The site posed a problem of mixed chemistry: aliphatic side chains lay among acidic and basic ones on a largely helical surface, so a binder had to cover nonpolar groups without stranding charges away from water. The target was a transglycosylase SLT domain-containing protein from unclassified Caudoviricetes, possibly represented here by a single domain, and the binder was a 72-residue minibinder that faced it with two helices.

Target sequence: MFILLESSMPGNHKISSHIPKGLTEWEIFTLALIDVESEYQDSIVNKKTGARGVLQIMPIYVKECNRLQNQKVYSFEDAYNPVKSVEMLNIINPEKDIELTIKRHNPRAGKWYRKRILDKMDKIKKLEEKRRIL

Starting binder sequence: KRRRTEEELEEIVQRHRSAAGILVVSLAKTSDDDDSKARAPDIFPLVMEYLAELEFDDDDDEFRELFLERAR

Modelled complex:
Amino acid sequence: MFILLESSMPGNHKISSHIPKGLTEWEIFTLALIDVESEYQDSIVNKKTGARGVLQIMPIYVKECNRLQNQKVYSFEDAYNPVKSVEMLNIINPEKDIELTIKRHNPRAGKWYRKRILDKMDKIKKLEEKRRIL
Amino acid sequence: KRRRTEEELEEIVQRHRSAAGILVVSLAKTSDDDDSKARAPDIFPLVMEYLAELEFDDDDDEFRELFLERAR
Repeated sequence: MFILLESSMPGNHKISSHIPKGLTEWEIFTLALIDVESEYQDSIVNKKTGARGVLQIMPIYVKECNRLQNQKVYSFEDAYNPVKSVEMLNIINPEKDIELTIKRHNPRAGKWYRKRILDKMDKIKKLEEKRRIL
Repeated sequence: KRRRTEEELEEIVQRHRSAAGILVVSLAKTSDDDDSKARAPDIFPLVMEYLAELEFDDDDDEFRELFLERAR
């Protein structure tokens, strides 16, 4: 069934090559997520929750990363470090499943959180469609 | 606050360069093959172009182009 993709759409192959040439879909998602969480501000703090940095990392997120690594690799201070924040994102989300990651990253968020992220991704994908040679 | 100052534009450029750098480093860490290493110089300008698309509306083409010129 899956290998026998009966598609009347020649663009199915084009859609796949449209995204991977520059950035993978996960990389596009990572940019969109950072934009929604912090607008790329590495020192921002949510005063109500204490979430820190570009990905608005919480202390429990850091603890889970260390548990998965079987050692204390990260501290909550590392949430201010954008590279370490993306490392933690990837550790928590090894499947690189965008829908699952959205739910994990803000489980209490309503539909707007998901929609904001996906709309930003779509803007990038549409630009990629127009400028895929670059 | 419809028009950005030069200082605001520079802050936006700097933040987005940091984001592009984050992605480049992330690519290096998630793949050990030569294709990933060869991607880094090619993807930085693309990431900046994508970030400009997120930051600027169609009405702001002049600032978007200035942003891209400053980012190069």

All structures and effects were computational predictions, and none was confirmed by experiment. Each candidate was made from and compared with the template, meaning the best design up to that point. Substitutions always refer to the binder.

For predicted binding to the target, p.Glu49Ala was neutral. Glu49, on the binder's second helix, had only grazed target Leu127 and Arg131, and alanine still grazed Leu127. The carboxylate appeared to contribute little in this pose, and the starting design remained the template.

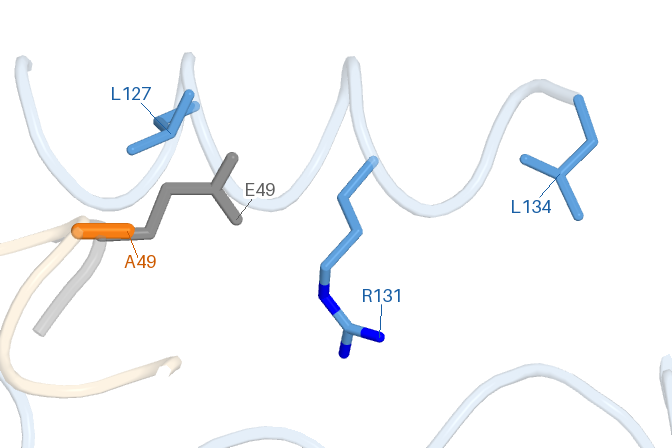
The p.Glu49Ala substitution beside target Leu127, Arg131 and Leu134, with the old side chain in gray, the new one in orange and target residues in blue. Only one of the repeated predictions is pictured each time, with dashes for its possible hydrogen bonds; a bond that most other predictions lack is treated as absent in the text.

Against the template, the p.Glu53Asp candidate lost on predicted affinity and was set aside. Binder Glu53, on the second helix, had rested against target Lys123 and Leu127. Aspartate keeps the charge but is one methylene shorter, so reach may have mattered, although the candidate could not be placed reliably enough to examine its contacts.

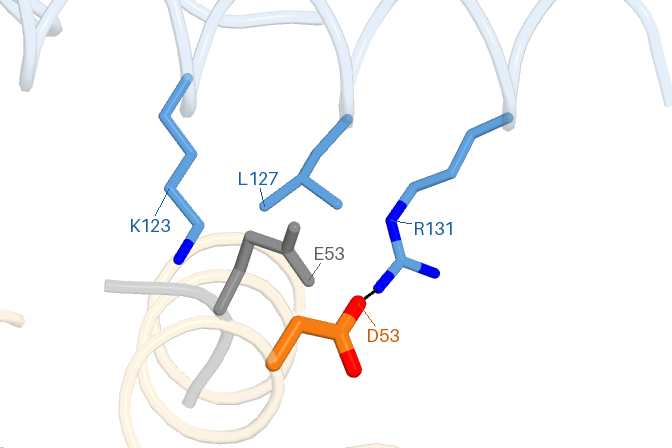
The p.Glu53Asp substitution with target Lys123, Leu127 and Arg131.

When p.Leu23Trp was introduced into the template, predicted binding held steady. On the first helix, leucine had touched target Leu31, whereas the indole spread across Glu27, Thr30 and Leu31. Target Leu31 also exchanged its contact with binder Val47 for one with binder Tyr50. The larger residue seemed to redistribute packing without a net benefit, and it was not retained.

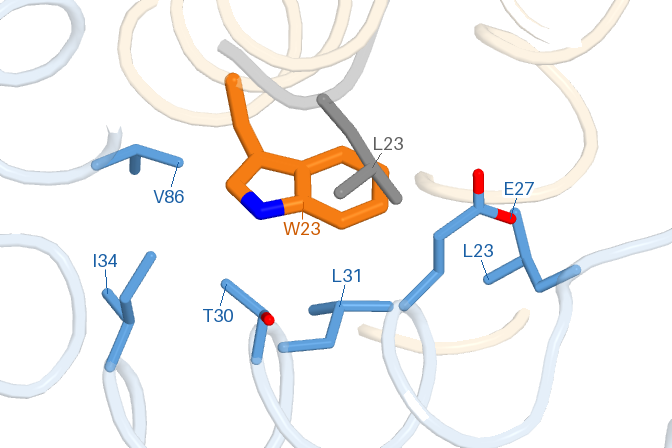
The p.Leu23Trp substitution among target Leu23, Glu27, Thr30, Leu31, Ile34 and Val86.

As far as modelled binding went, p.Ile22Ala was beneficial. Isoleucine on the first helix had lain against target Pro82; alanine met both Pro82 and Val83, and binder Val25 also reached target Val83. Removing a branched side chain may have let the helix settle closer, and alanine is also a good helix former. This candidate became the template.

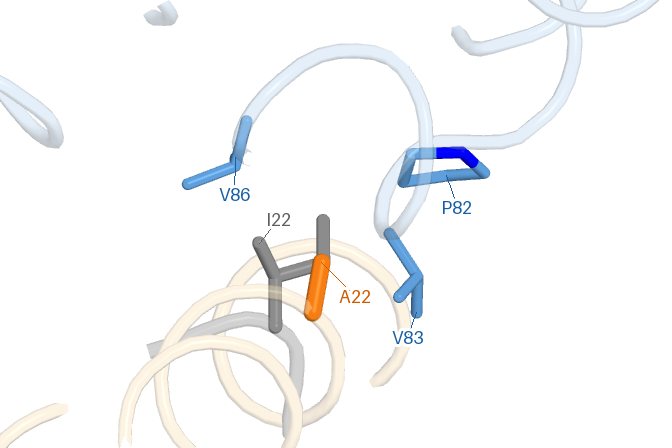
The p.Ile22Ala substitution near target Pro82, Val83 and Val86.

The p.Glu49Asp candidate tied with the new template on computed affinity and was not adopted. In that template, binder Glu49 formed a salt bridge with target Arg131, while the shorter aspartate made no persistent contact. The ion pair was apparently worth little, as is common where water competes for both charges.

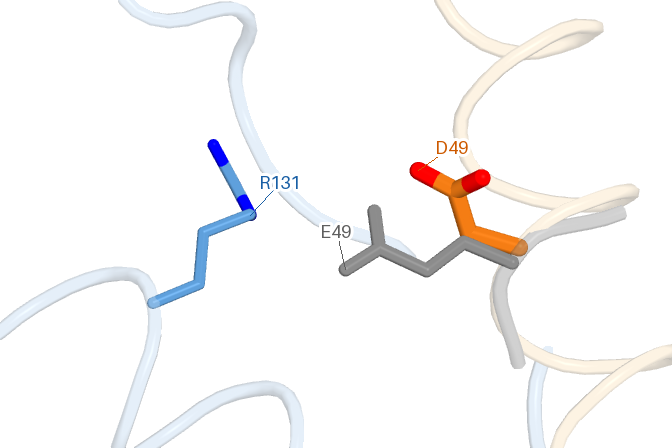
The p.Glu49Asp substitution with target Arg131.

When p.Leu27Phe was introduced, predicted binding improved greatly. Leucine on the first helix had contacted target Glu27, but phenylalanine lay across target Leu23, Glu27, Thr30 and Leu31. The broad, rigid ring probably covered the nonpolar parts of this patch more completely.

Elsewhere, binder Leu23 moved from target Glu27 to Ile34, binder Ala38 formed a main-chain hydrogen bond with target Lys21, and binder Ala40 met target Pro20. Although binder Ala22 and Val25 drew away from target Val83, the candidate was carried forward as the template.

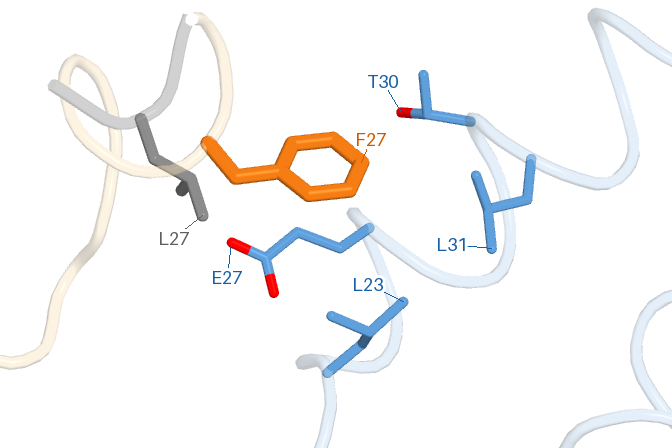
The p.Leu27Phe substitution with target Leu23, Glu27, Thr30 and Leu31.

In terms of expected binding, p.Ala40Gly/p.Glu49Lys was neutral, and the template stood. Glycine gave up the contact with target Pro20, and the hydrogen bond between binder Ala38 and target Lys21 disappeared. Lysine leaned on target Leu127 as glutamate had. Unless the substitutions offset each other, neither those recently acquired contacts nor the sign of the charge at binder position 49 mattered much.

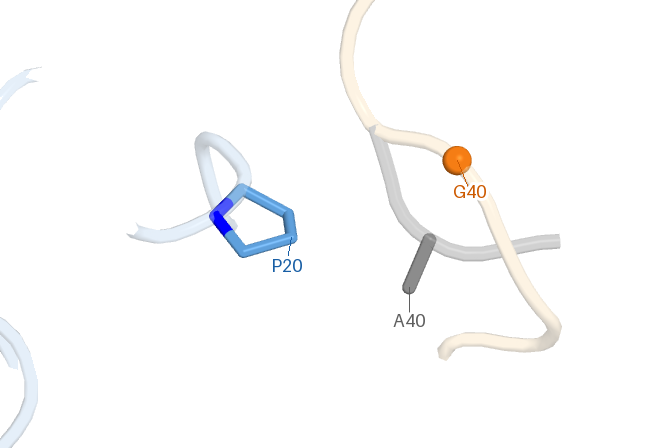
The p.Ala40Gly substitution beside target Pro20.

Compared with the template, the p.Phe27Pro candidate lost heavily on predicted affinity. It removed the ring that had covered target Leu23, Glu27, Thr30 and Leu31, and no dependable arrangement of the complex emerged. Proline also lacks the amide hydrogen needed within a helix, so distortion of the backbone may have compounded the loss of packing.

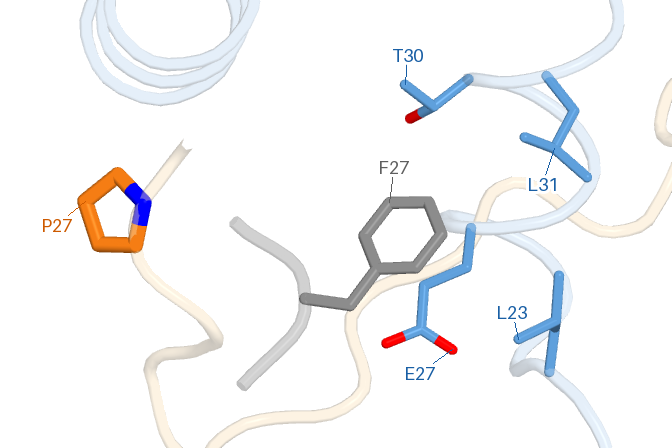
The p.Phe27Pro candidate laid onto the earlier design's pose, with target Leu23, Glu27, Thr30 and Leu31.

With p.Glu49Thr placed in the template, modelled binding stayed about the same. Glutamate had packed against target Leu127, which threonine only brushed. Like the alanine and aspartate results, this suggested a peripheral position with little preference of its own, and Glu49 was kept.

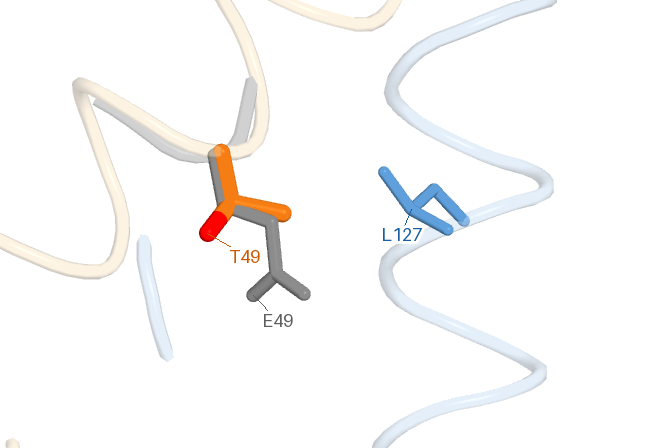
The p.Glu49Thr substitution beside target Leu127.

For predicted binding, p.Ser26Phe/p.Asp42Glu was beneficial, and both substitutions entered the template. On the first helix, serine had touched target Val86, whereas phenylalanine extended over Val83, Val86 and Glu87. On the second, aspartate had lacked a regular partner, but the longer glutamate reached target Pro20.

Binder Leu23 shifted from target Ile34 to Val86, and binder Ile43 and Val47 picked up target Leu23 and Leu31, respectively. Contacts lapsed between binder Ala22 and target Pro82, and between binder Phe27 and target Leu23. An aromatic ring over valines was a plausible source of the gain, but neither substitution was examined alone.

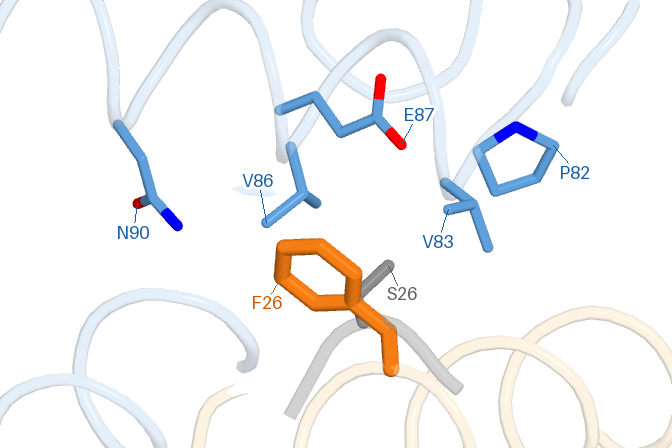
The p.Ser26Phe substitution with target Pro82, Val83, Val86, Glu87 and Asn90.

Against this template, the p.Pro45Asp/p.Glu49Asp candidate lost on computed affinity. Neither proline nor aspartate at binder position 45 engaged the target consistently. Binder Asp49 forfeited the salt bridge to target Arg131 and merely skimmed Leu127, while binder Ile43 left target Leu23. Because p.Glu49Asp had been neutral in an earlier template, the cost may have come from replacing the proline or from the combination.

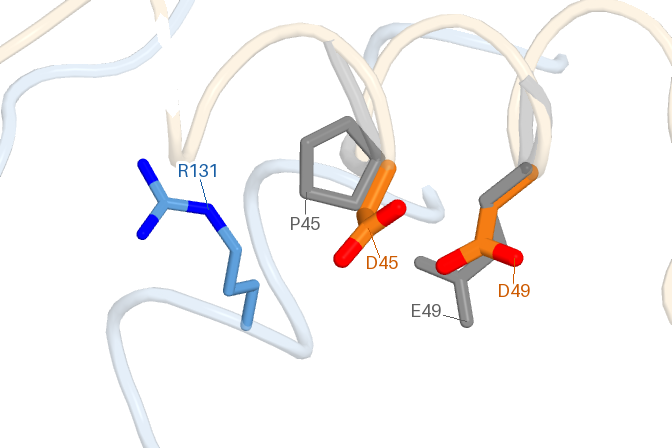
The p.Pro45Asp/p.Glu49Asp substitutions with target Arg131.

When p.Ala22Tyr/p.Phe27Asn was introduced, predicted binding declined sharply. Tyrosine reached target Pro82, where alanine had only grazed Val83, but asparagine kept just a marginal contact with target Glu27 in place of the ring's coverage of Glu27, Thr30 and Leu31. Binder Leu23 gained target Leu31, and binder Glu49 lost its salt bridge. A small polar amide was probably a poor replacement for the ring, although tyrosine's bulk could also have contributed.

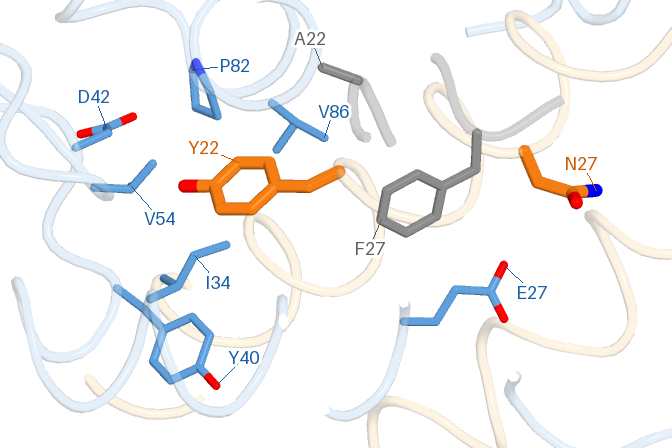
The p.Ala22Tyr/p.Phe27Asn substitutions with target residues including Glu27, Ile34, Tyr40, Pro82 and Val86.

As far as modelled binding went, p.Arg15Lys/p.Phe27Met was strongly detrimental. Lysine, on the first helix, stayed against target Tyr40 and Gln41 but lacked arginine's hydrogen bond to the backbone of target Glu39. Methionine retained target Glu27 without reaching Thr30 or Leu31.

Nearby packing was reshuffled: binder Ala22 gained target Pro82 and Val83, binder Leu23 traded target Val86 for Leu31, and binder Phe26 and Glu53 lost target Val83 and Lys123, respectively. Preserving charge and hydrophobicity was evidently insufficient, though the cost could not be divided between the substitutions.

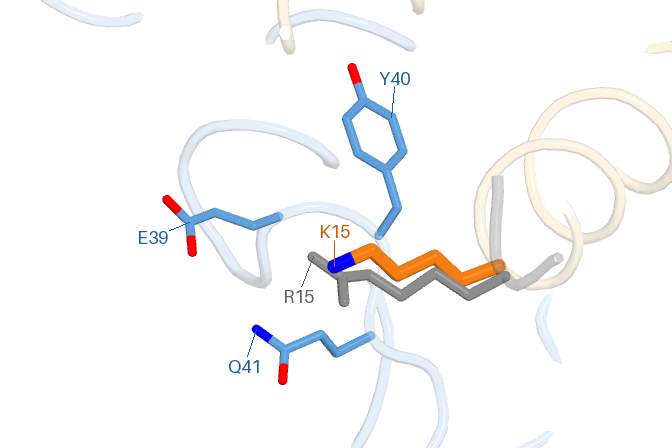
The p.Arg15Lys substitution beside target Glu39, Tyr40 and Gln41.

The p.Phe27Pro candidate, now made from the template carrying Phe26 and Glu42, again lost by a wide margin on predicted affinity. Proline scarcely met target Glu27 and made no contact with Thr30 or Leu31. Binder Ala22 gained target Pro82 and Val83, and binder Leu23 slid from target Val86 to Glu27, but binder Phe26 came away from both target valines. The neighboring ring thus appeared unable to stand in for Phe27.

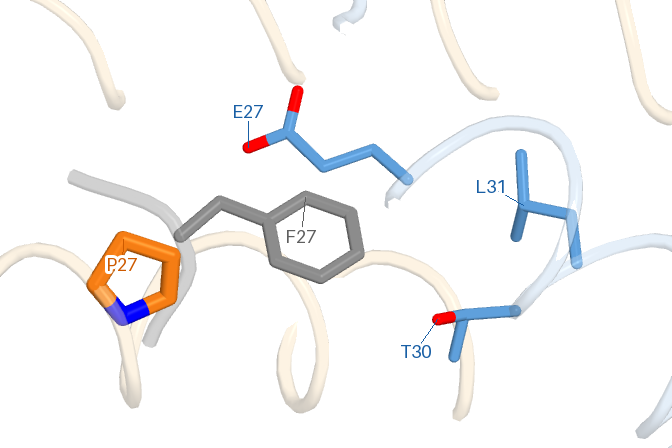
The p.Phe27Pro substitution with target Glu27, Thr30 and Leu31.

On introduction of p.Leu46Val/p.Leu54Asn into the second helix, expected binding fell steeply. Valine kept leucine's contact with target Arg131 and added Glu128. Binder Leu54 had nestled among target Asp35, Lys120, Lys123 and Ile124, whereas asparagine barely reached Asp35.

Despite some new contacts elsewhere, binder Tyr50 lost target Leu23 and its hydrogen bond to Glu128, and binder Arg15 lost target Tyr40. Leucine at position 54 probably suited its charged surroundings because lysine stems, like isoleucine, offer nonpolar surface, but its role was not isolated.

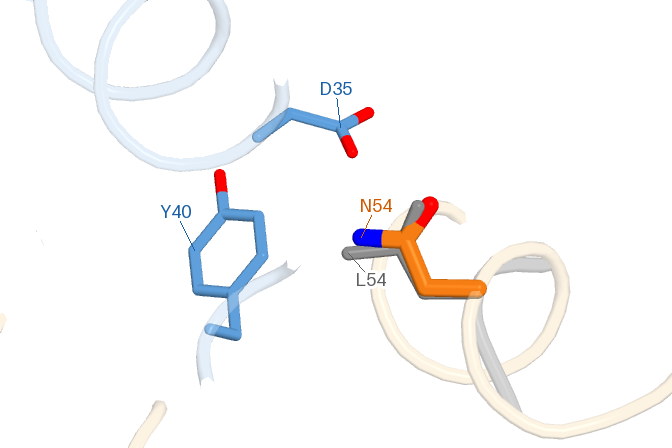
The p.Leu54Asn substitution with target Asp35 and Tyr40, the old binder laid onto the new pose.

For computed binding, p.Ala19Met/p.Pro45Asp was highly detrimental. Alanine on the first helix had sat against target Tyr40, and methionine additionally reached target Asp42, Val54 and Pro82. Aspartate formed a salt bridge with target Arg131 where proline had no lasting partner, and further packing appeared elsewhere. However, binder Arg15 lost its hold on target Glu39, Tyr40 and Gln41. Methionine may have crowded the arginine out, although p.Pro45Asp had also featured in an earlier unfavorable pair and could have shared responsibility.

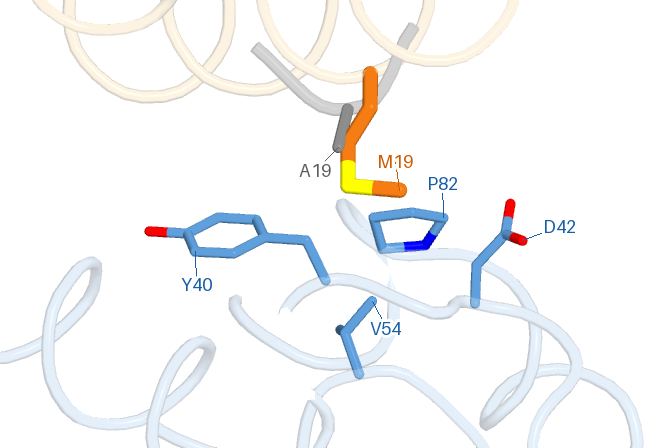
The p.Ala19Met substitution among target Tyr40, Asp42, Val54 and Pro82.

Against the template, the p.Ala22Val/p.Tyr50Phe candidate lost heavily on predicted affinity. Valine packed against target Pro82 and Val83, where alanine had made only a glancing contact. On the second helix, phenylalanine kept target Ile124 and Leu127 but lost Leu23 and Glu128, including tyrosine's hydrogen bond to the latter, and binder Glu53 parted from target Lys123. The missing hydroxyl offered one explanation and the return of a branched residue at binder position 22 another; the pair did not distinguish them.

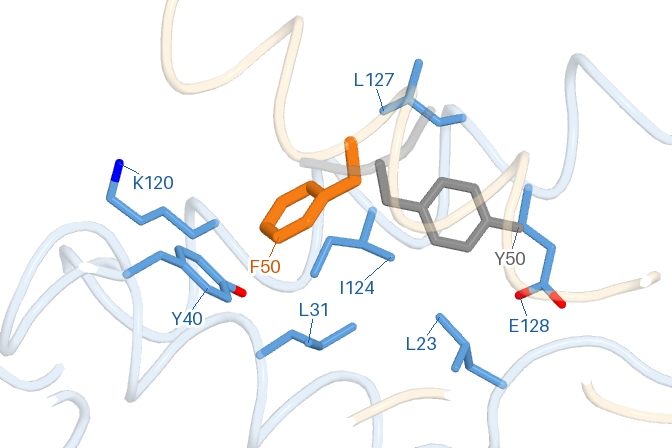
The p.Tyr50Phe substitution with target residues including Leu23, Ile124, Leu127 and Glu128.

The best design overall carried p.Ile22Ala/p.Ser26Phe/p.Leu27Phe/p.Asp42Glu. It was predicted to bind far better than the starting design, and its interface was modelled with confidence, although binder Glu55 lay close to the like charge of target Asp35.

Final binder sequence: KRRRTEEELEEIVQRHRSAAGALVVFFAKTSDDDDSKARAPEIFPLVMEYLAELEFDDDDDEFRELFLERAR

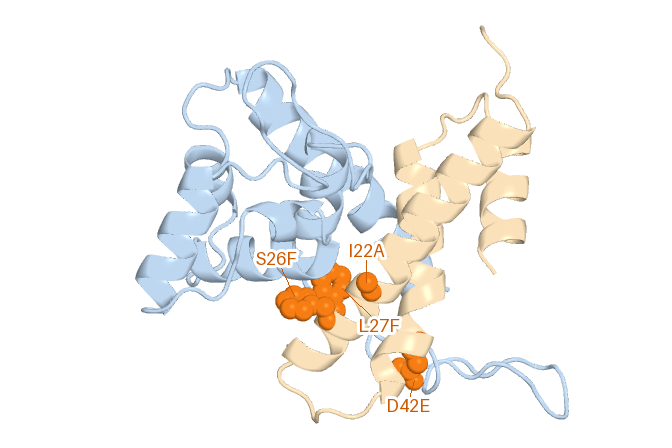
The whole final complex, with the target in pale blue, the binder in pale orange and side chains that differ from the start as orange spheres.

Taken together, the predictions favored a first helix with large and small side chains in particular places. The clearest preference was for phenylalanine at binder position 27, over target Glu27, Thr30 and Leu31. Alanine was preferred to isoleucine at binder position 22, and binder Phe26, over the target valines, was favored jointly with Glu42. Aromatic bulk was not rewarded everywhere, since tryptophan at binder position 23 added nothing. On the second helix, glutamate was preferred to aspartate at position 53, whereas position 49 tolerated several kinds of residue.

With less certainty, because the evidence came from paired substitutions, the predictions favored keeping binder Arg15 for the backbone of target Glu39, a small residue at binder position 19 against target Tyr40, binder Tyr50 for its hydrogen bond to target Glu128, and binder Leu54 against target Ile124 and the nearby lysines. They disfavored proline at binder position 27 and every other candidate that removed that ring, as well as combinations that enlarged position 19 or 22 or placed aspartate at position 45.